Designing a nanobody against an XRE family transcriptional regulator

The target is an XRE family transcriptional regulator from Selenomonadaceae.

Target sequence: MSINIHLLRSCMTYNSLTEEDVRKAIGMDKATFSTRMKDGDFTISQIHKMMRYIPLALEDVCSIFFSDDWGEYK

Starting nanobody sequence: QVQLQESGGGLVQAGGSLRLSCVASGRSISDDLMVWFRQAPGKERKFVAAIFRELEFYAESVKGRFTISRDNAKNTVHLQMNSLKPEDTAVYYCHSRDLRTFADYWGKGTQVTVSS

A model of the two together, with the target as the first chain:
């Protein structure tokens, strides 16, 4: 199951981060990053690096990386 | 078969402390999102704290009083609860979310009762 790329981009914009900023922070080449931003198929280590770099509340972490079916925990 | 077992609940006076533990068996939780929820009588289950690797998240009502931590060698998550208040009275549930499969696992809960 892929991550929510649209919400990830929105969170980057809200935090004044470009895709290039995030790409460099996670240490990914441009071609590979472009592909991952289309398919959402990041590794756990890459997701962890993004979570360290991008300031996210738990709700955003869950919505982007851990699937929307978590809404029941409220 | 994956199981989560909470422990450390009990009766404590306001201002006191408790330390909850959640021991997992059947899989490693080192790459899971681990969450504590609580449910007060007659209320819906609410988020308390979460941990993913070293990243910690807290509900506003517990920030500065509760600390979540993980001991990967023991496959255990802890919740240190300080400065407890009567409104912290609830059944506390441990929850595990597997990032790769999105499978959810729940413990049976442990009762925390804070008397005034």

Every structure and binding effect described here is computed, not measured.

What happens with phenylalanine in place of Arg53, in the binder's CDR2 (numbering each chain sequentially)? The arginine lies against the target's His48 and hydrogen-bonds to it.

Prediction: This candidate is expected to be a stronger binder than the start and becomes the current lead. The ring gives up the hydrogen bond but touches both His48 and the target's Ile44, suggesting that this patch rewards nonpolar cover.

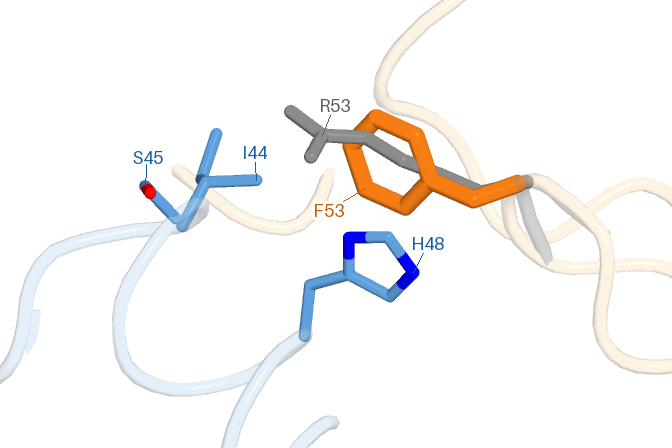
Phenylalanine (orange) in place of Arg53 (gray), with the target's Ile44, Ser45 and His48 in blue. Each close-up shows one of several predicted models, with close polar atoms joined by dashes; only those that persist from model to model count as bonds in the text.

How about tyrosine in place of Arg97, in CDR3? The arginine touches the target's Phe66 and Asp68 and hydrogen-bonds to the Phe66 backbone.

Prediction: A weaker binder is expected, so the lead stands. Tyrosine meets the target's Phe66 and Trp70, but this probably cannot repay the loss of the backbone bond and of a positive charge beside Asp68.

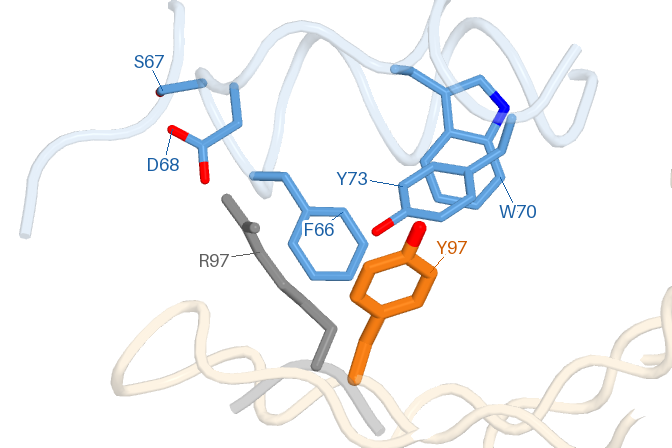
Tyrosine in place of Arg97, near the target's Phe66, Asp68 and Trp70.

In CDR1, Asp31 rests on the target's Ile44. What does tryptophan in place of Asp31 do?

Prediction: Binding is expected to stay about the same, and the swap is not kept. The much larger side chain still finds only Ile44.

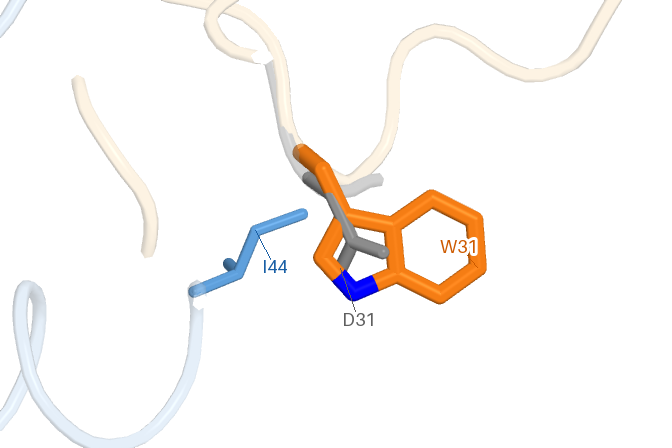
Tryptophan in place of Asp31, beside the target's Ile44.

The lead's Phe53 covers the target's Ile44 and His48. What follows from leucine in place of Phe53?

Prediction: The candidate is expected to be a far weaker binder. Leucine keeps His48 but loses Ile44, and neighboring CDR2 contacts shift. Being nonpolar seems insufficient here without the ring's reach and flat face.

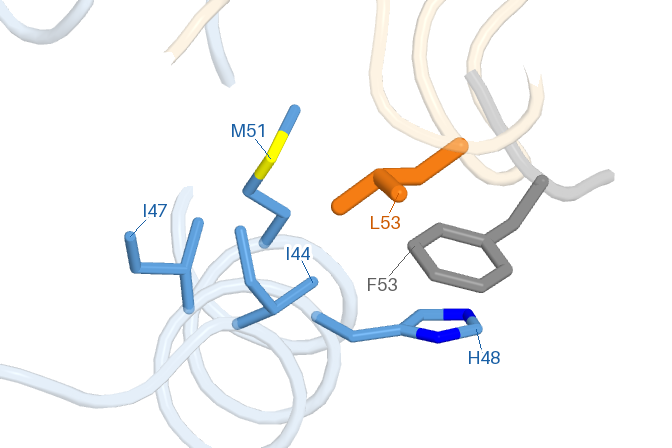
Leucine in place of Phe53, with the target's Ile44, Ile47, His48 and Met51.

What of arginine in place of Glu54? This CDR2 glutamate hydrogen-bonds to the target's His48 and forms a salt bridge with the target's Arg52.

Prediction: Reversing the charge is expected to give a weaker binder. The new arginine touches the target's Arg52 and bonds to its backbone, but both original interactions are gone, and pairing two positive charges probably adds a cost.

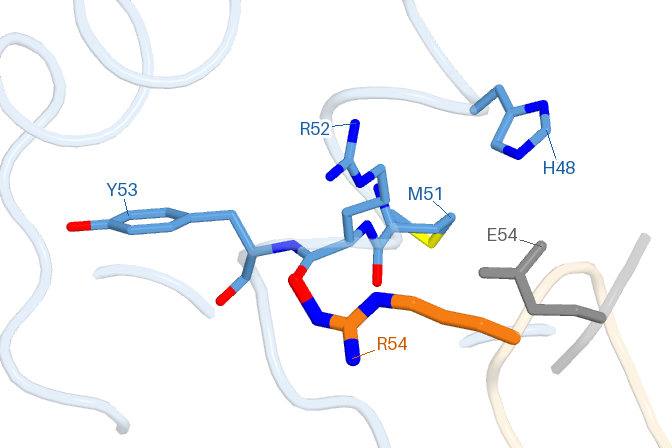
Arginine in place of Glu54, near the target's His48, Met51 and Arg52.

Now consider two CDR2 swaps together: valine in place of Ala50, which touches the target's Leu58, and valine in place of Phe53, which touches its Ile44 and His48. How does the pair fare?

Prediction: A far weaker binder is expected. Val50 still meets Leu58, while Val53 keeps only His48. Losing Ile44 echoes the leucine candidate, though the blame cannot be assigned to either swap alone.

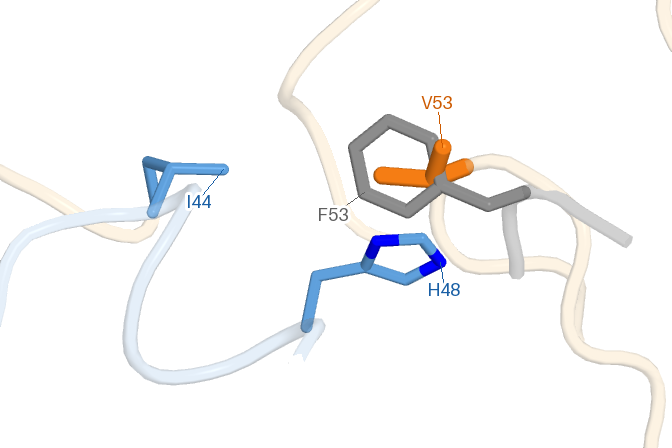
Valine in place of Phe53, with the target's Ile44 and His48.

The binder's Arg97 touches the target's Asp68 and Phe66, bonding to the latter's backbone. What would phenylalanine in place of Arg97 bring?

Prediction: This one is expected to be a much weaker binder. The ring settles against the target's Phe66 and Trp70, but it has neither a charge nor a hydrogen-bond donor, which likely matters at this partly polar spot.

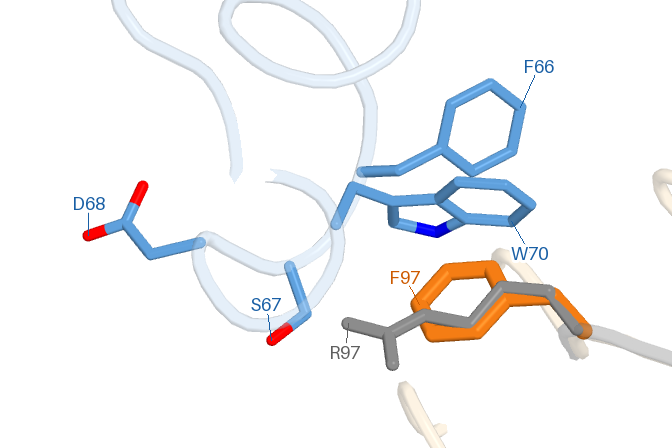
Phenylalanine in place of Arg97, near the target's Phe66, Asp68 and Trp70.

And isoleucine in place of Arg97, putting a branched side chain where arginine meets the target's Phe66 and Asp68?

Prediction: Again, a far weaker binder is expected. Isoleucine touches the target's Phe66 and Tyr73, the backbone bond disappears, and contacts elsewhere lapse. Nonpolar packing appears to be a poor substitute for arginine's polar tip.

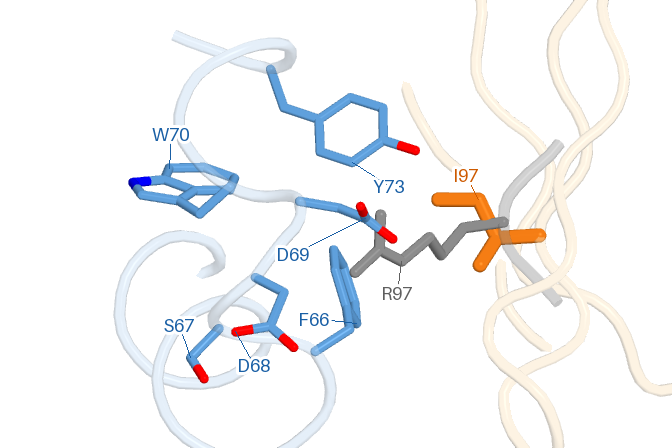
Isoleucine in place of Arg97, with the target's Phe66, Asp68, Trp70 and Tyr73.

What about tryptophan in place of Phe53, the binder's ring over the target's Ile44 and His48?

Prediction: The candidate is expected to be a weaker binder. Tryptophan keeps both partners and adds the target's Ser45, so the contacts do not explain the decline; perhaps the larger ring fits less comfortably.

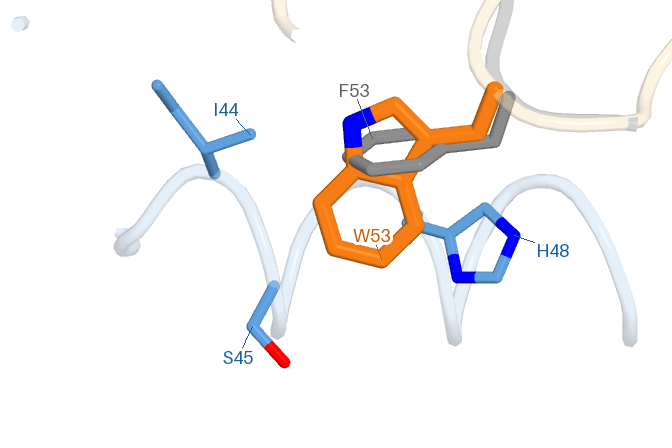
Tryptophan in place of Phe53, beside the target's Ile44, Ser45 and His48.

Further along CDR2, Phe57 sits against the target's Met51, Leu58 and Val61. How does leucine in place of Phe57 compare?

Prediction: It is expected to make a far weaker binder. No reliable bound arrangement emerges, so new contacts cannot be described. The ring may be needed to fill this hydrophobic patch.

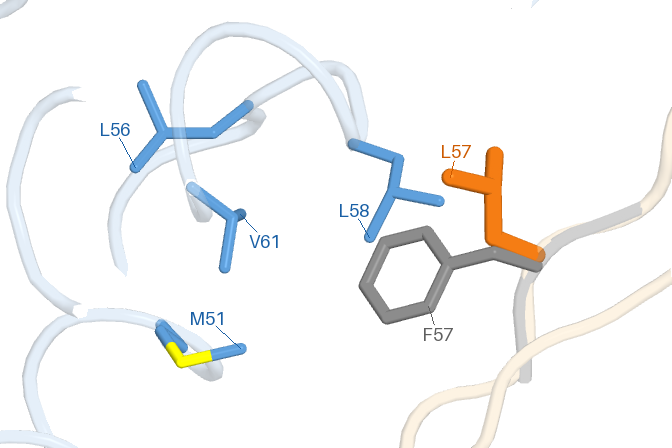
Leucine in place of Phe57, overlaid on the lead's pose, with the target's Met51, Leu58 and Val61.

Suppose the binder takes leucine in place of Phe52, in CDR2, and methionine in place of Leu99, in CDR3. On the target, the phenylalanine touches His48, Met51 and Phe66, while the original leucine touches Met1, Ile44, Ile47 and Phe66. What results?

Prediction: This candidate is expected to be a stronger binder, and both swaps join Phe53 in the current lead. Leu52 keeps Met51 and Phe66, Met99 keeps its predecessor's partners, and the binder's Phe53 now also reaches Met51, although some contacts elsewhere are lost. The nonpolar side chains may nest together better, but neither swap can be credited alone.

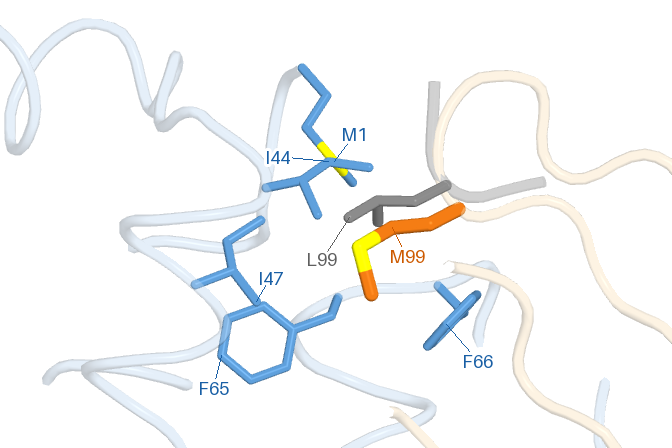
Methionine in place of Leu99, among the target's Met1, Ile44, Ile47 and Phe66.

In this lead, Phe57 lies on the target's Leu58 and Val61. What happens with isoleucine in place of Phe57?

Prediction: A much weaker binder is expected, and the complex cannot be modelled with confidence. As with leucine, a smaller aliphatic side chain seems unable to stand in for the ring.

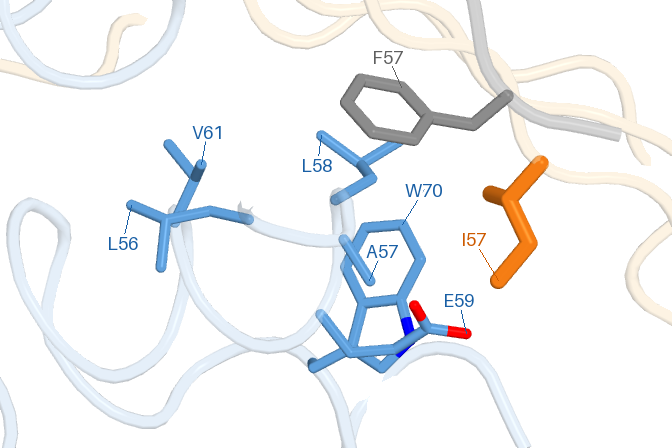
Isoleucine in place of Phe57, with the target's Ala57, Leu58 and Val61.

What about arginine in place of Val35, a CDR1 residue resting on the target's Trp70?

Prediction: The swap is expected to yield a weaker binder. Arginine only grazes Trp70, and the binder's His95 loses its contact with that ring. A compact nonpolar side chain probably suits the spot better than a long, charged one.

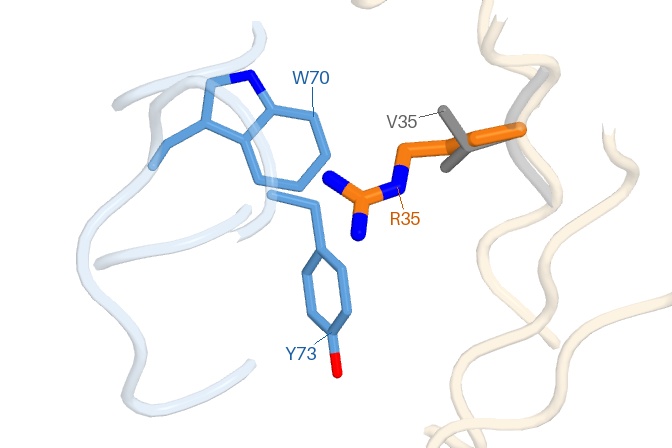
Arginine in place of Val35, near the target's Trp70 and Tyr73.

In CDR3, Phe102 leans on the target's Phe66. What does tyrosine in place of Phe102 change?

Prediction: The candidate is expected to bind about as well as the lead, which stays. Tyrosine hydrogen-bonds to the backbone of the target's Ser2 and touches its Phe66 and Ser67. The added bond may only repay the cost of taking the hydroxyl out of water.

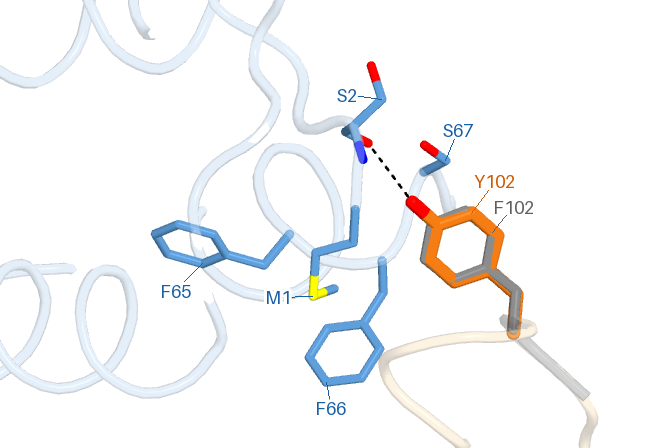
Tyrosine in place of Phe102, with the target's Ser2, Phe66 and Ser67.

Take tyrosine in place of Leu52 together with leucine in place of Phe53. The binder's Leu52 touches the target's Met51 and Phe66, and its Phe53 touches the target's Ile44, His48 and Met51. How does this combination do?

Prediction: It is expected to be a far weaker binder, with no trustworthy pose to inspect. Leucine at position 53 is unfavorable in an earlier candidate and may be again, but the tyrosine's share is unknown.

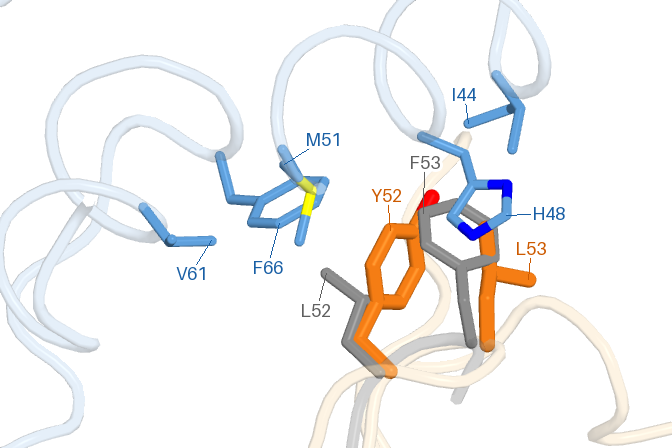
Tyrosine in place of Leu52 and leucine in place of Phe53, with the target's Ile44, His48, Met51 and Phe66.

What comes of threonine in place of Glu56, in CDR2, along with arginine in place of Phe102? The glutamate has no lasting contact with the target, and the phenylalanine touches the target's Phe66.

Prediction: A stronger binder is expected, and the current lead takes both swaps. Arg102 stays against Phe66 and hydrogen-bonds to the backbone of the target's Ser2 and Phe65, while Thr56 finds no steady partner. Elsewhere, contacts with the target's Trp70 fade and the binder's Phe37 gains the target's Tyr73. Arginine's ability to bridge backbone carbonyls is a plausible reason, though the swaps are not tested separately.

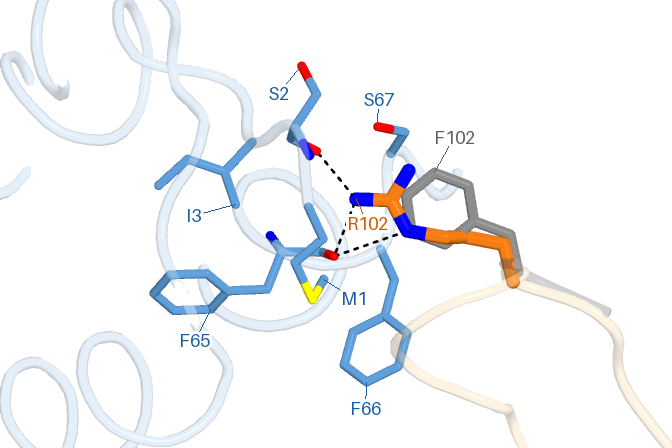
Arginine in place of Phe102, beside the target's Ser2, Phe65 and Phe66.

The lead's Arg97 now touches the target's Phe66 and forms a salt bridge with its Asp68. In this setting, what does tyrosine in place of Arg97 do?

Prediction: The result is expected to be a weaker binder. Tyrosine touches both partners but cannot form the salt bridge, which again points to the value of a positive charge here.

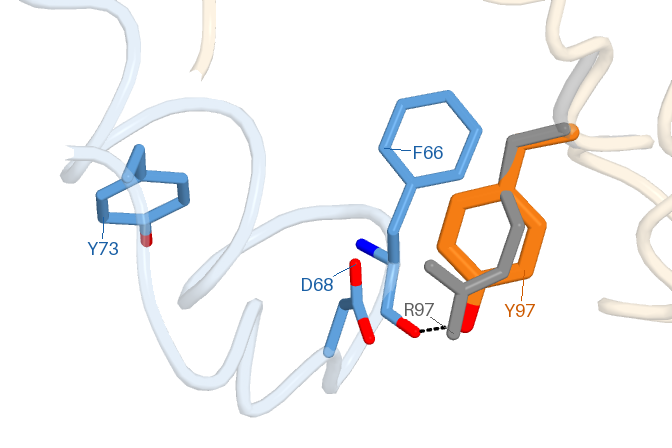
Tyrosine in place of Arg97, with the target's Phe66, Asp68 and Tyr73.

How about serine in place of Asp31, in CDR1, plus glutamine in place of Leu55, in CDR2? The aspartate touches the target's Ile44, and the leucine its Met51.

Prediction: Binding is expected to be essentially unchanged, and neither swap is kept. Each new side chain retains the same partner, suggesting that these positions tolerate some variety.

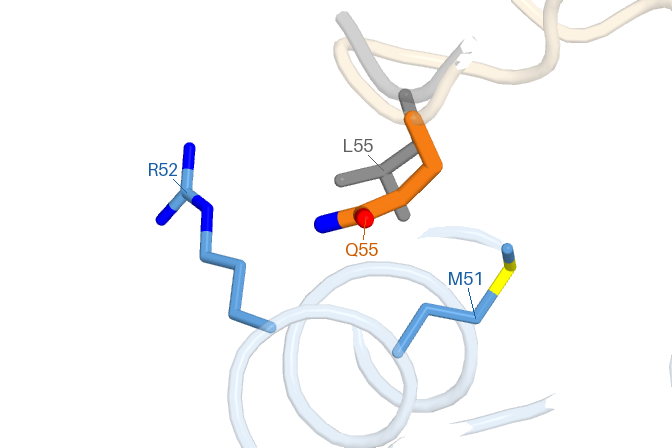
Glutamine in place of Leu55, near the target's Met51 and Arg52.

The best design overall carries Leu52, Phe53, Thr56, Met99 and Arg102. It is expected to be a far stronger binder than the start, and its interface is modelled with confidence.

Final sequence: QVQLQESGGGLVQAGGSLRLSCVASGRSISDDLMVWFRQAPGKERKFVAAILFELTFYAESVKGRFTISRDNAKNTVHLQMNSLKPEDTAVYYCHSRDMRTRADYWGKGTQVTVSS

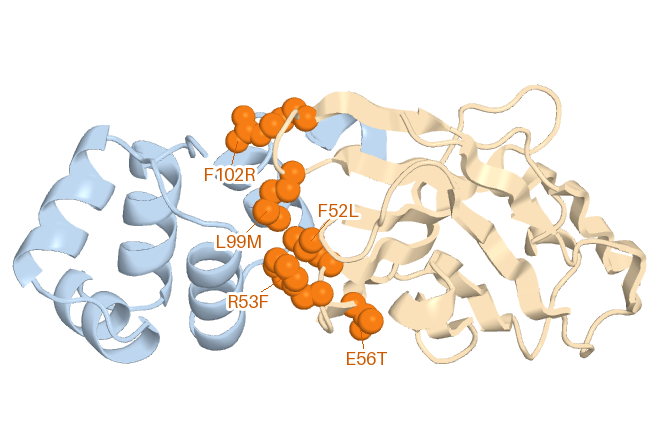
The final complex, with the target pale blue, the binder pale orange and the side chains that differ from the start as orange spheres.

What, then, does this target want from a binder? The predictions favor a closely fitted nonpolar center. Phenylalanine at binder position 53 covers the target's Ile44, His48 and Met51, and phenylalanine at 57 covers its Ala57, Leu58 and Val61. The binder's Leu52 and Met99, favored as a pair, both meet the target's Phe66.

Around that center, the predictions favor specific polar partners: the binder's Glu54 for the target's His48 and Arg52, its Arg97 for the target's Asp68, and its Arg102, introduced with Thr56, for the target's backbone at Ser2 and Phe65. Binder positions 31 and 55 appear more forgiving. The swaps to avoid, by these predictions, are aliphatic side chains at 53 or 57, tryptophan at 53, aromatic or aliphatic replacements at 97, and arginine at 35 or 54.